# Mutating an antibody Fv against an Acinetobacter AlpA family regulator

The target is an AlpA family transcriptional regulator from Acinetobacter.

Target sequence: MISNTAFDIVVNGIVLKPLRLKKKEVCDYLEFSVEQLRKVSMNDESFPRPIKTGSTRQSGVYYDFNEITVWKEKNYGK

Starting Fv, numbered sequentially along each chain: VH: QVQLVQSGAEVKKPGSSVKVSCKASGGALKFYFFGWVRQAPGQGLEWMGVIFPLYDLTDYPQRFQGRVTITADESTATAYMELRSLRSDDTAVYYCARVRFGPTYGFAFAYWGQGTLVTVSS VL: DIQMTQSPSSLSASVGDRVTITCRASDMIYNALNWYQHKPGEAPKLLIYSASNHRTGVPSRFSGSGSGTDFTLTINNLQPEDFATYYCQQGQNIEPSFGGGTKVEIK

All structures and binding effects here come from computation, not measurement.

## Candidate 1

VH F31N/VH Y105D/VL E95L: predicted binding deteriorates versus the current lead, the starting design. Two aromatic rings, in CDR-H1 and CDR-H3, give way to polar groups, and CDR-L3 loses a charge. Neither design has a dependable pose, so contacts offer no explanation.

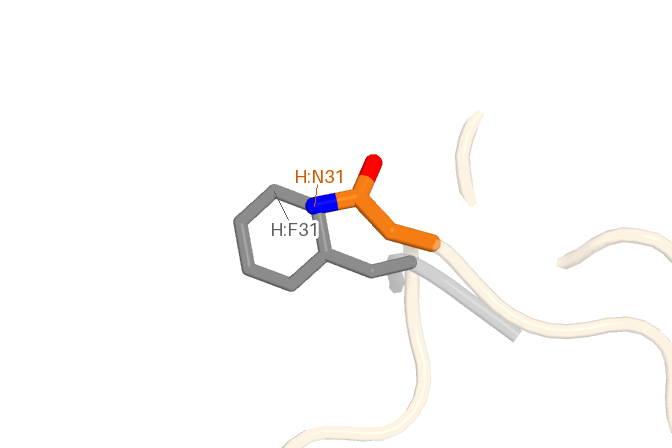
VH F31N, with the old binder overlaid on the new pose, the old side chain gray and the new orange; no target residue (blue in close-ups) is near enough to draw. In every panel, a dashed line is a polar contact in that particular model; the text goes by what most predictions agree on, which may be fewer bonds.

## Candidate 2

The binding outlook for VH F107L is likely negative. A smaller hydrophobic side chain replaces a CDR-H3 ring, but the placement remains too uncertain to interpret.

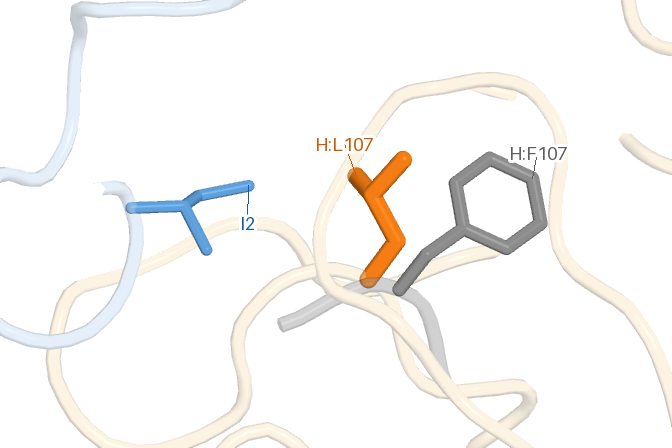
VH F107L near target I2.

## Candidate 3

VH G102M is a predicted improvement on the current lead. The Fv now adopts a credible pose, with M102 in CDR-H3 against target E73. Replacing glycine adds surface and restricts the backbone, either of which may help settle the loop. The mutation is kept.

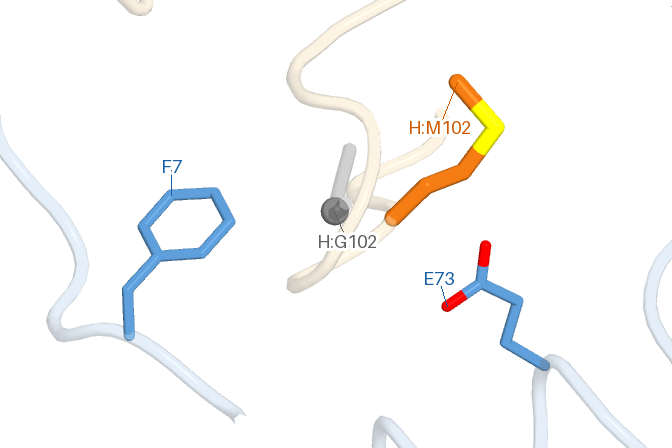
VH G102M with target F7 and E73.

## Candidate 4

VH Y32V/L57I/G106I probably brings a large loss in affinity. In the lead, VH Y32 rests on target Y29, VH L57 meets target V11 and L16, and VH G106 grazes target F7. With three β-branched replacements, the pose becomes unreliable, and no single mutation can be blamed.

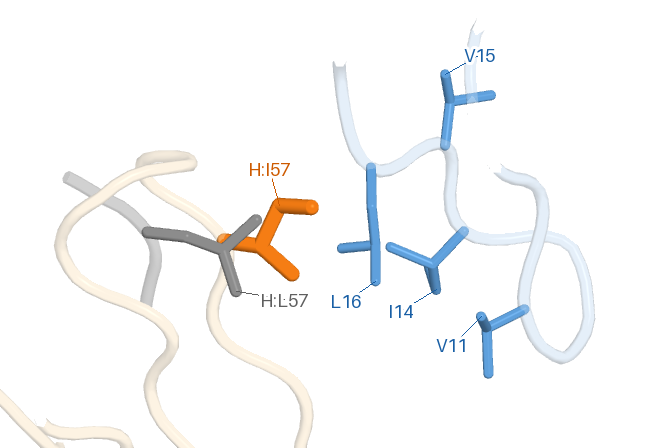
VH L57I with target V11, I14, V15 and L16.

## Candidate 5

Should VH F101Y be made, recognition of the target is predicted to improve. The CDR-H3 phenylalanine lies against target F7. Tyrosine instead packs on target I9 and F65 and hydrogen-bonds to N66 and the F7 backbone. A ring bearing a hydroxyl seems suited to this partly polar site. VH F107 and VL Q92 also gain contacts, while VH R100 stops packing on target K78. This becomes the lead.

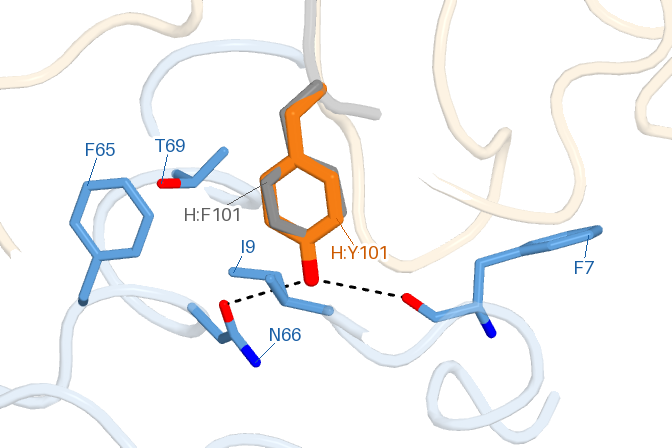
VH F101Y with target F7, I9, F65, N66 and T69.

## Candidate 6

VH L54F/VH P103R/VL I29M: predicted binding deteriorates sharply. In the lead, VH L54 sits against target L21 and F65, and VH P103 against target N66, T69 and V70, while VL I29 has no stable contact. No convincing pose survives. Larger side chains may crowd the two VH sites, though neither is tested alone here.

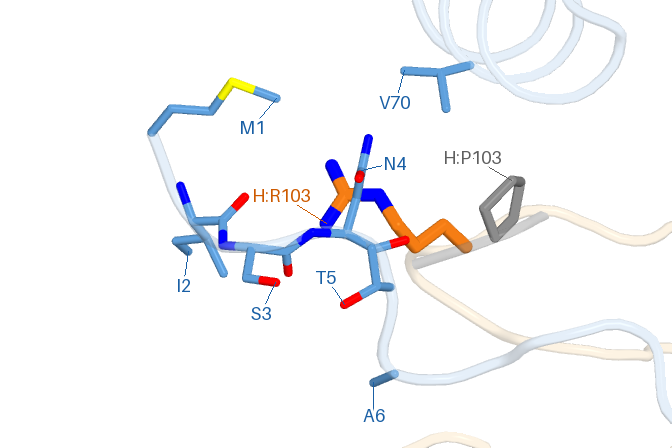
VH P103R, overlaid on the earlier pose, with target residues M1 through A6 and V70.

## Candidate 7

For VH F33W/Y101F/G106P, the binding outlook is likely very negative. The mutations enlarge a ring touching target I9, remove the hydroxyl from VH Y101, and constrain CDR-H3 beside target F7. The pose becomes uncertain. Since an earlier lead holds a pose with VH F101, the missing hydroxyl is probably not the whole cause.

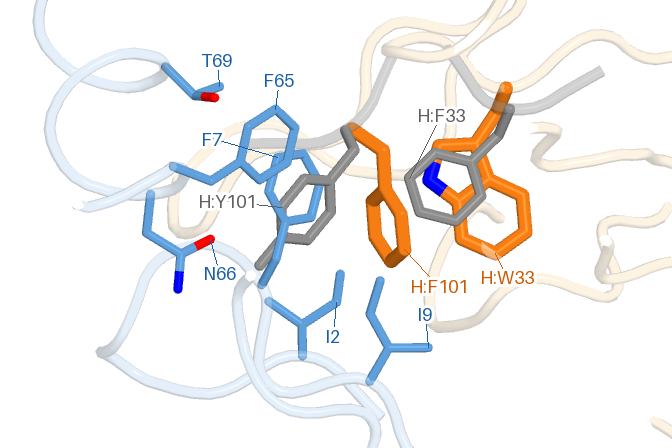
VH Y101F and F33W with target F7, I9, F65 and N66.

## Candidate 8

VH Y55A/VH L57I/VL Y49H is a large predicted improvement on the current lead. In CDR-H2, A55 still reaches target L19, and I57 still covers target V11 and L16. Framework residue VL 49 makes no consistent contact before or after. VH R100 regains its packing on target K78, while VH M102 leaves target E73. Less bulk may seat CDR-H2 better, but the credit cannot be divided. All three mutations are carried forward.

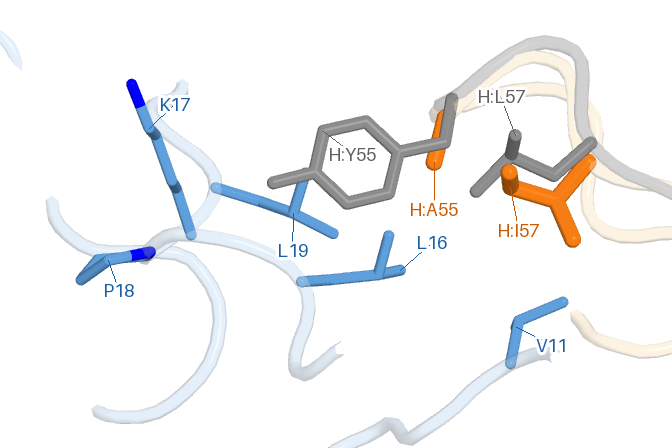
VH L57I and Y55A with target V11, L16 and L19.

## Candidate 9

VH F107L, in this new background, probably costs affinity. Neither side chain touches the target steadily, yet VH F33 loses target I9, while VH M102 returns to target E73. The ring may therefore support neighboring binding residues.

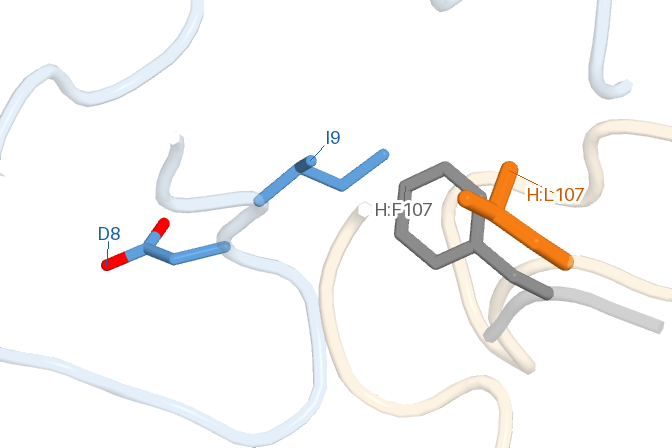
VH F107L near target D8 and I9.

## Candidate 10

With VH A55Q, recognition is expected to deteriorate greatly. Glutamine keeps the contact with target L19, but VH R100 and Y101 lose their packing on target K78 and N66, respectively. A longer, polar side chain against leucine may shift the Fv, consistent with this site preferring a small residue.

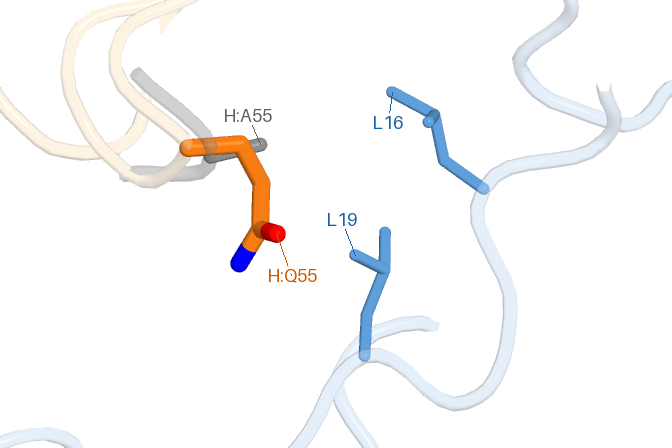
VH A55Q with target L16 and L19.

## Candidate 11

VH F33W: predicted binding holds steady. The larger ring extends from target I9 to V11, and VL I94 and VH M102 gain contacts with target V11 and E73. However, VH Y101 loses its hydrogen bond to the target F7 backbone. The changes may cancel, and the lead keeps F33.

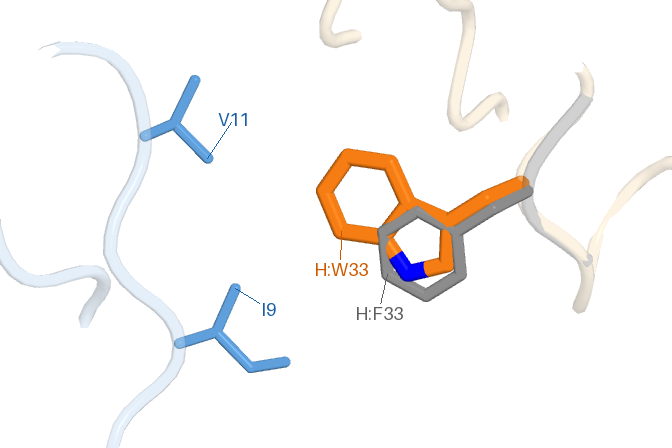
VH F33W with target I9 and V11.

## Candidate 12

The binding outlook for VH F31L is likely very negative. This CDR-H1 phenylalanine spans target L21 and the helical residues E25, D28 and Y29. With leucine, no trustworthy pose remains. Hydrophobicity alone appears insufficient, and the broad, flat ring probably matters.

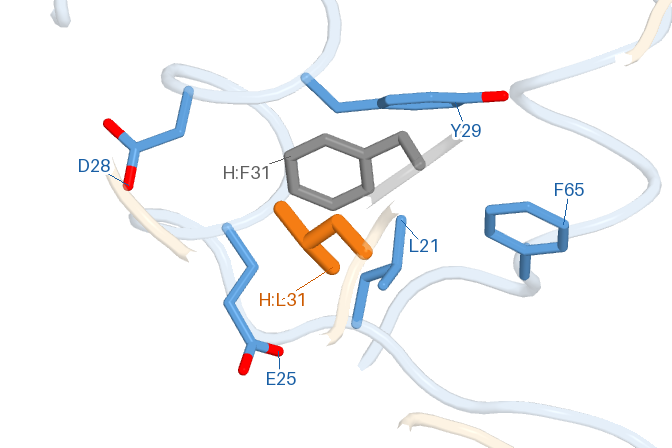
VH F31L with target L21, E25, D28, Y29 and F65.

## Candidate 13

VH P103I is a large predicted regression from the current lead. Proline nestles against target N66, T69 and V70 and makes a main-chain hydrogen bond with F7. Isoleucine touches only target A6 and V70 and loses that bond. VH Y101 also loses its hydrogen bonds to target F7 and N66, which new contacts between VH R100 and target G77 apparently cannot offset.

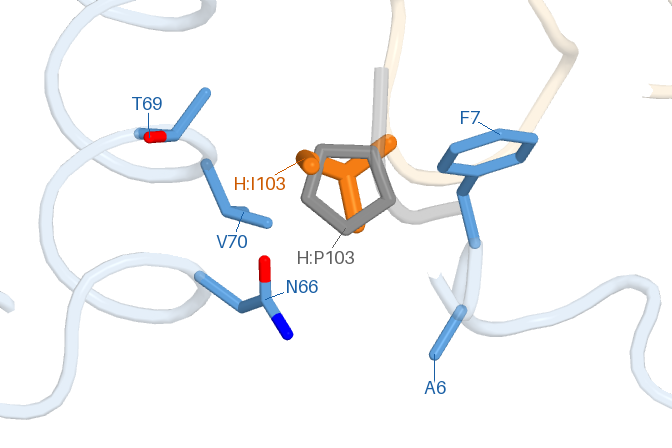
VH P103I with target A6, F7, N66, T69 and V70.

## Candidate 14

VH P103A probably means a large loss in affinity. Alanine preserves the main-chain bond to target F7 but gives up the helix contacts. VH Y101 stops packing on target N66, though VL I94 reaches target V11. Since smaller and larger replacements both fare poorly, proline's compact shape and rigidity seem important.

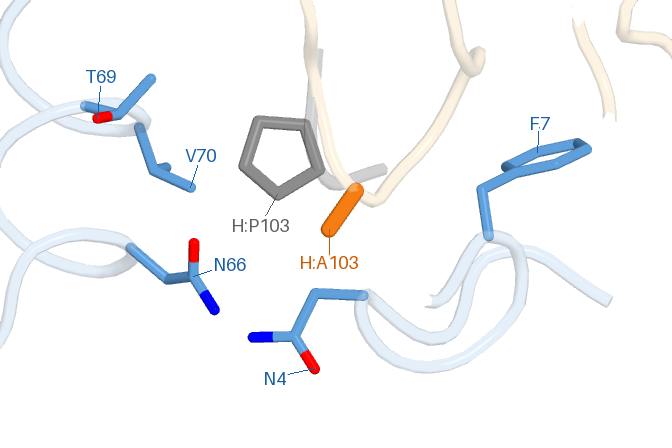
VH P103A with target F7, N66, T69 and V70.

## Candidate 15

Should VH T104K be made, recognition is expected to remain about the same. Threonine skims target T5, A6 and F7, whereas lysine lies against F7. VH Y101 gains target T69, but VH P103 loses its main-chain bond, suggesting an even trade. The lead is unchanged.

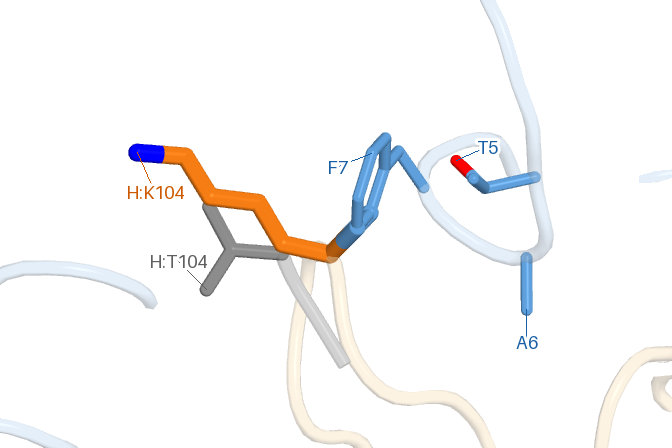
VH T104K with target T5, A6 and F7.

## Candidate 16

VH K30R/VH Y32H/VL Y30G: predicted binding deteriorates. VH R30 keeps the salt bridge to target E25, VH H32 still meets target Y29, and VL 30 remains without a stable contact. The unchanged contacts do not explain the decline.

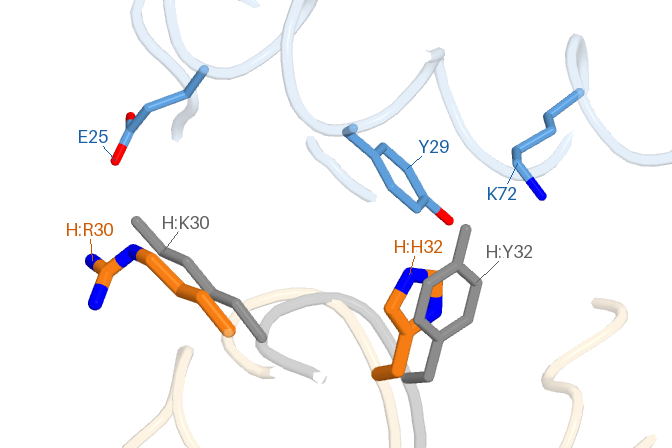
VH Y32H and K30R with target E25, Y29 and K72.

## Candidate 17

For VH F31T/VH I57T/VL Y30R, the binding outlook is likely negative. VH T31 retains only target Y29, and VH T57 only target V11. VL R30 newly packs on target F7 and bonds to the T5 backbone, while VH Y32 and T104 also gain hydrogen bonds. However, VH R100 loses its salt bridge to target E73, and VH Y101 leaves target N66. Together, the losses seem to outweigh the additions.

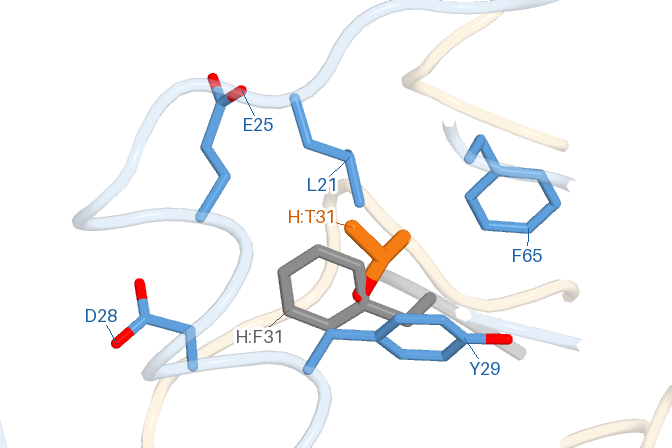
VH F31T with target L21, E25, D28, Y29 and F65.

## Candidate 18

VH D59L gives essentially no predicted change from the current lead. Both side chains touch target V11, so making this CDR-H2 contact hydrophobic brings no apparent benefit. D59 stays.

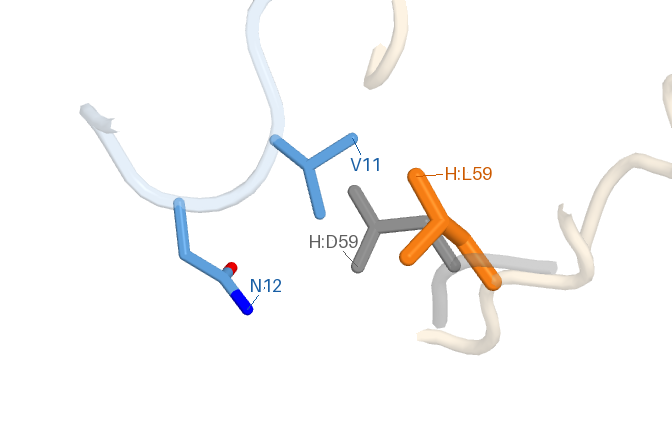
VH D59L with target V11 and N12.

## The final design

Candidate 8 is the best overall, combining VH Y55A/L57I/F101Y/G102M with VL Y49H. Its predicted binding is far better than the start's, and its interface is modelled with moderate confidence.

Final sequence: VH: QVQLVQSGAEVKKPGSSVKVSCKASGGALKFYFFGWVRQAPGQGLEWMGVIFPLADITDYPQRFQGRVTITADESTATAYMELRSLRSDDTAVYYCARVRYMPTYGFAFAYWGQGTLVTVSS VL: DIQMTQSPSSLSASVGDRVTITCRASDMIYNALNWYQHKPGEAPKLLIHSASNHRTGVPSRFSGSGSGTDFTLTINNLQPEDFATYYCQQGQNIEPSFGGGTKVEIK

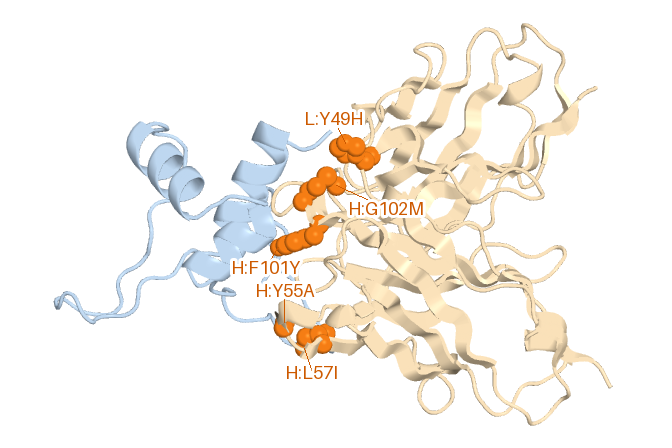
The final complex, with the target pale blue, the Fv pale orange and the mutated side chains as orange spheres.

## What this target wants

The predictions favor an interface carried mainly by VH. In CDR-H3, they favor tyrosine at 101, between target F7, I9, F65 and N66, and proline at 103, against the helix bearing N66, T69 and V70. Methionine improves on glycine at 102 even though its contact does not persist, and phenylalanine is preferred to leucine at 107.

CDR-H1 appears to need an aromatic ring at 31, across target L21 to Y29, while 33 accepts phenylalanine or tryptophan. In CDR-H2, the favored arrangement is a small residue at 55 beside target L19, with hydrophobic F52, L54 and I57 covering target V11, L16, L19, L21 and F65. Basic VH K30 and R100 pair with target E25 and E73, and VL A32 and Q92 flank target F7.

The predictions argue against replacing VH F31 or P103, or placing a long polar side chain at VH 55. VH 59 and 104 appear more tolerant. Extra contacts offer little when they come at the expense of existing ones, particularly the packing of VH Y101 on target N66.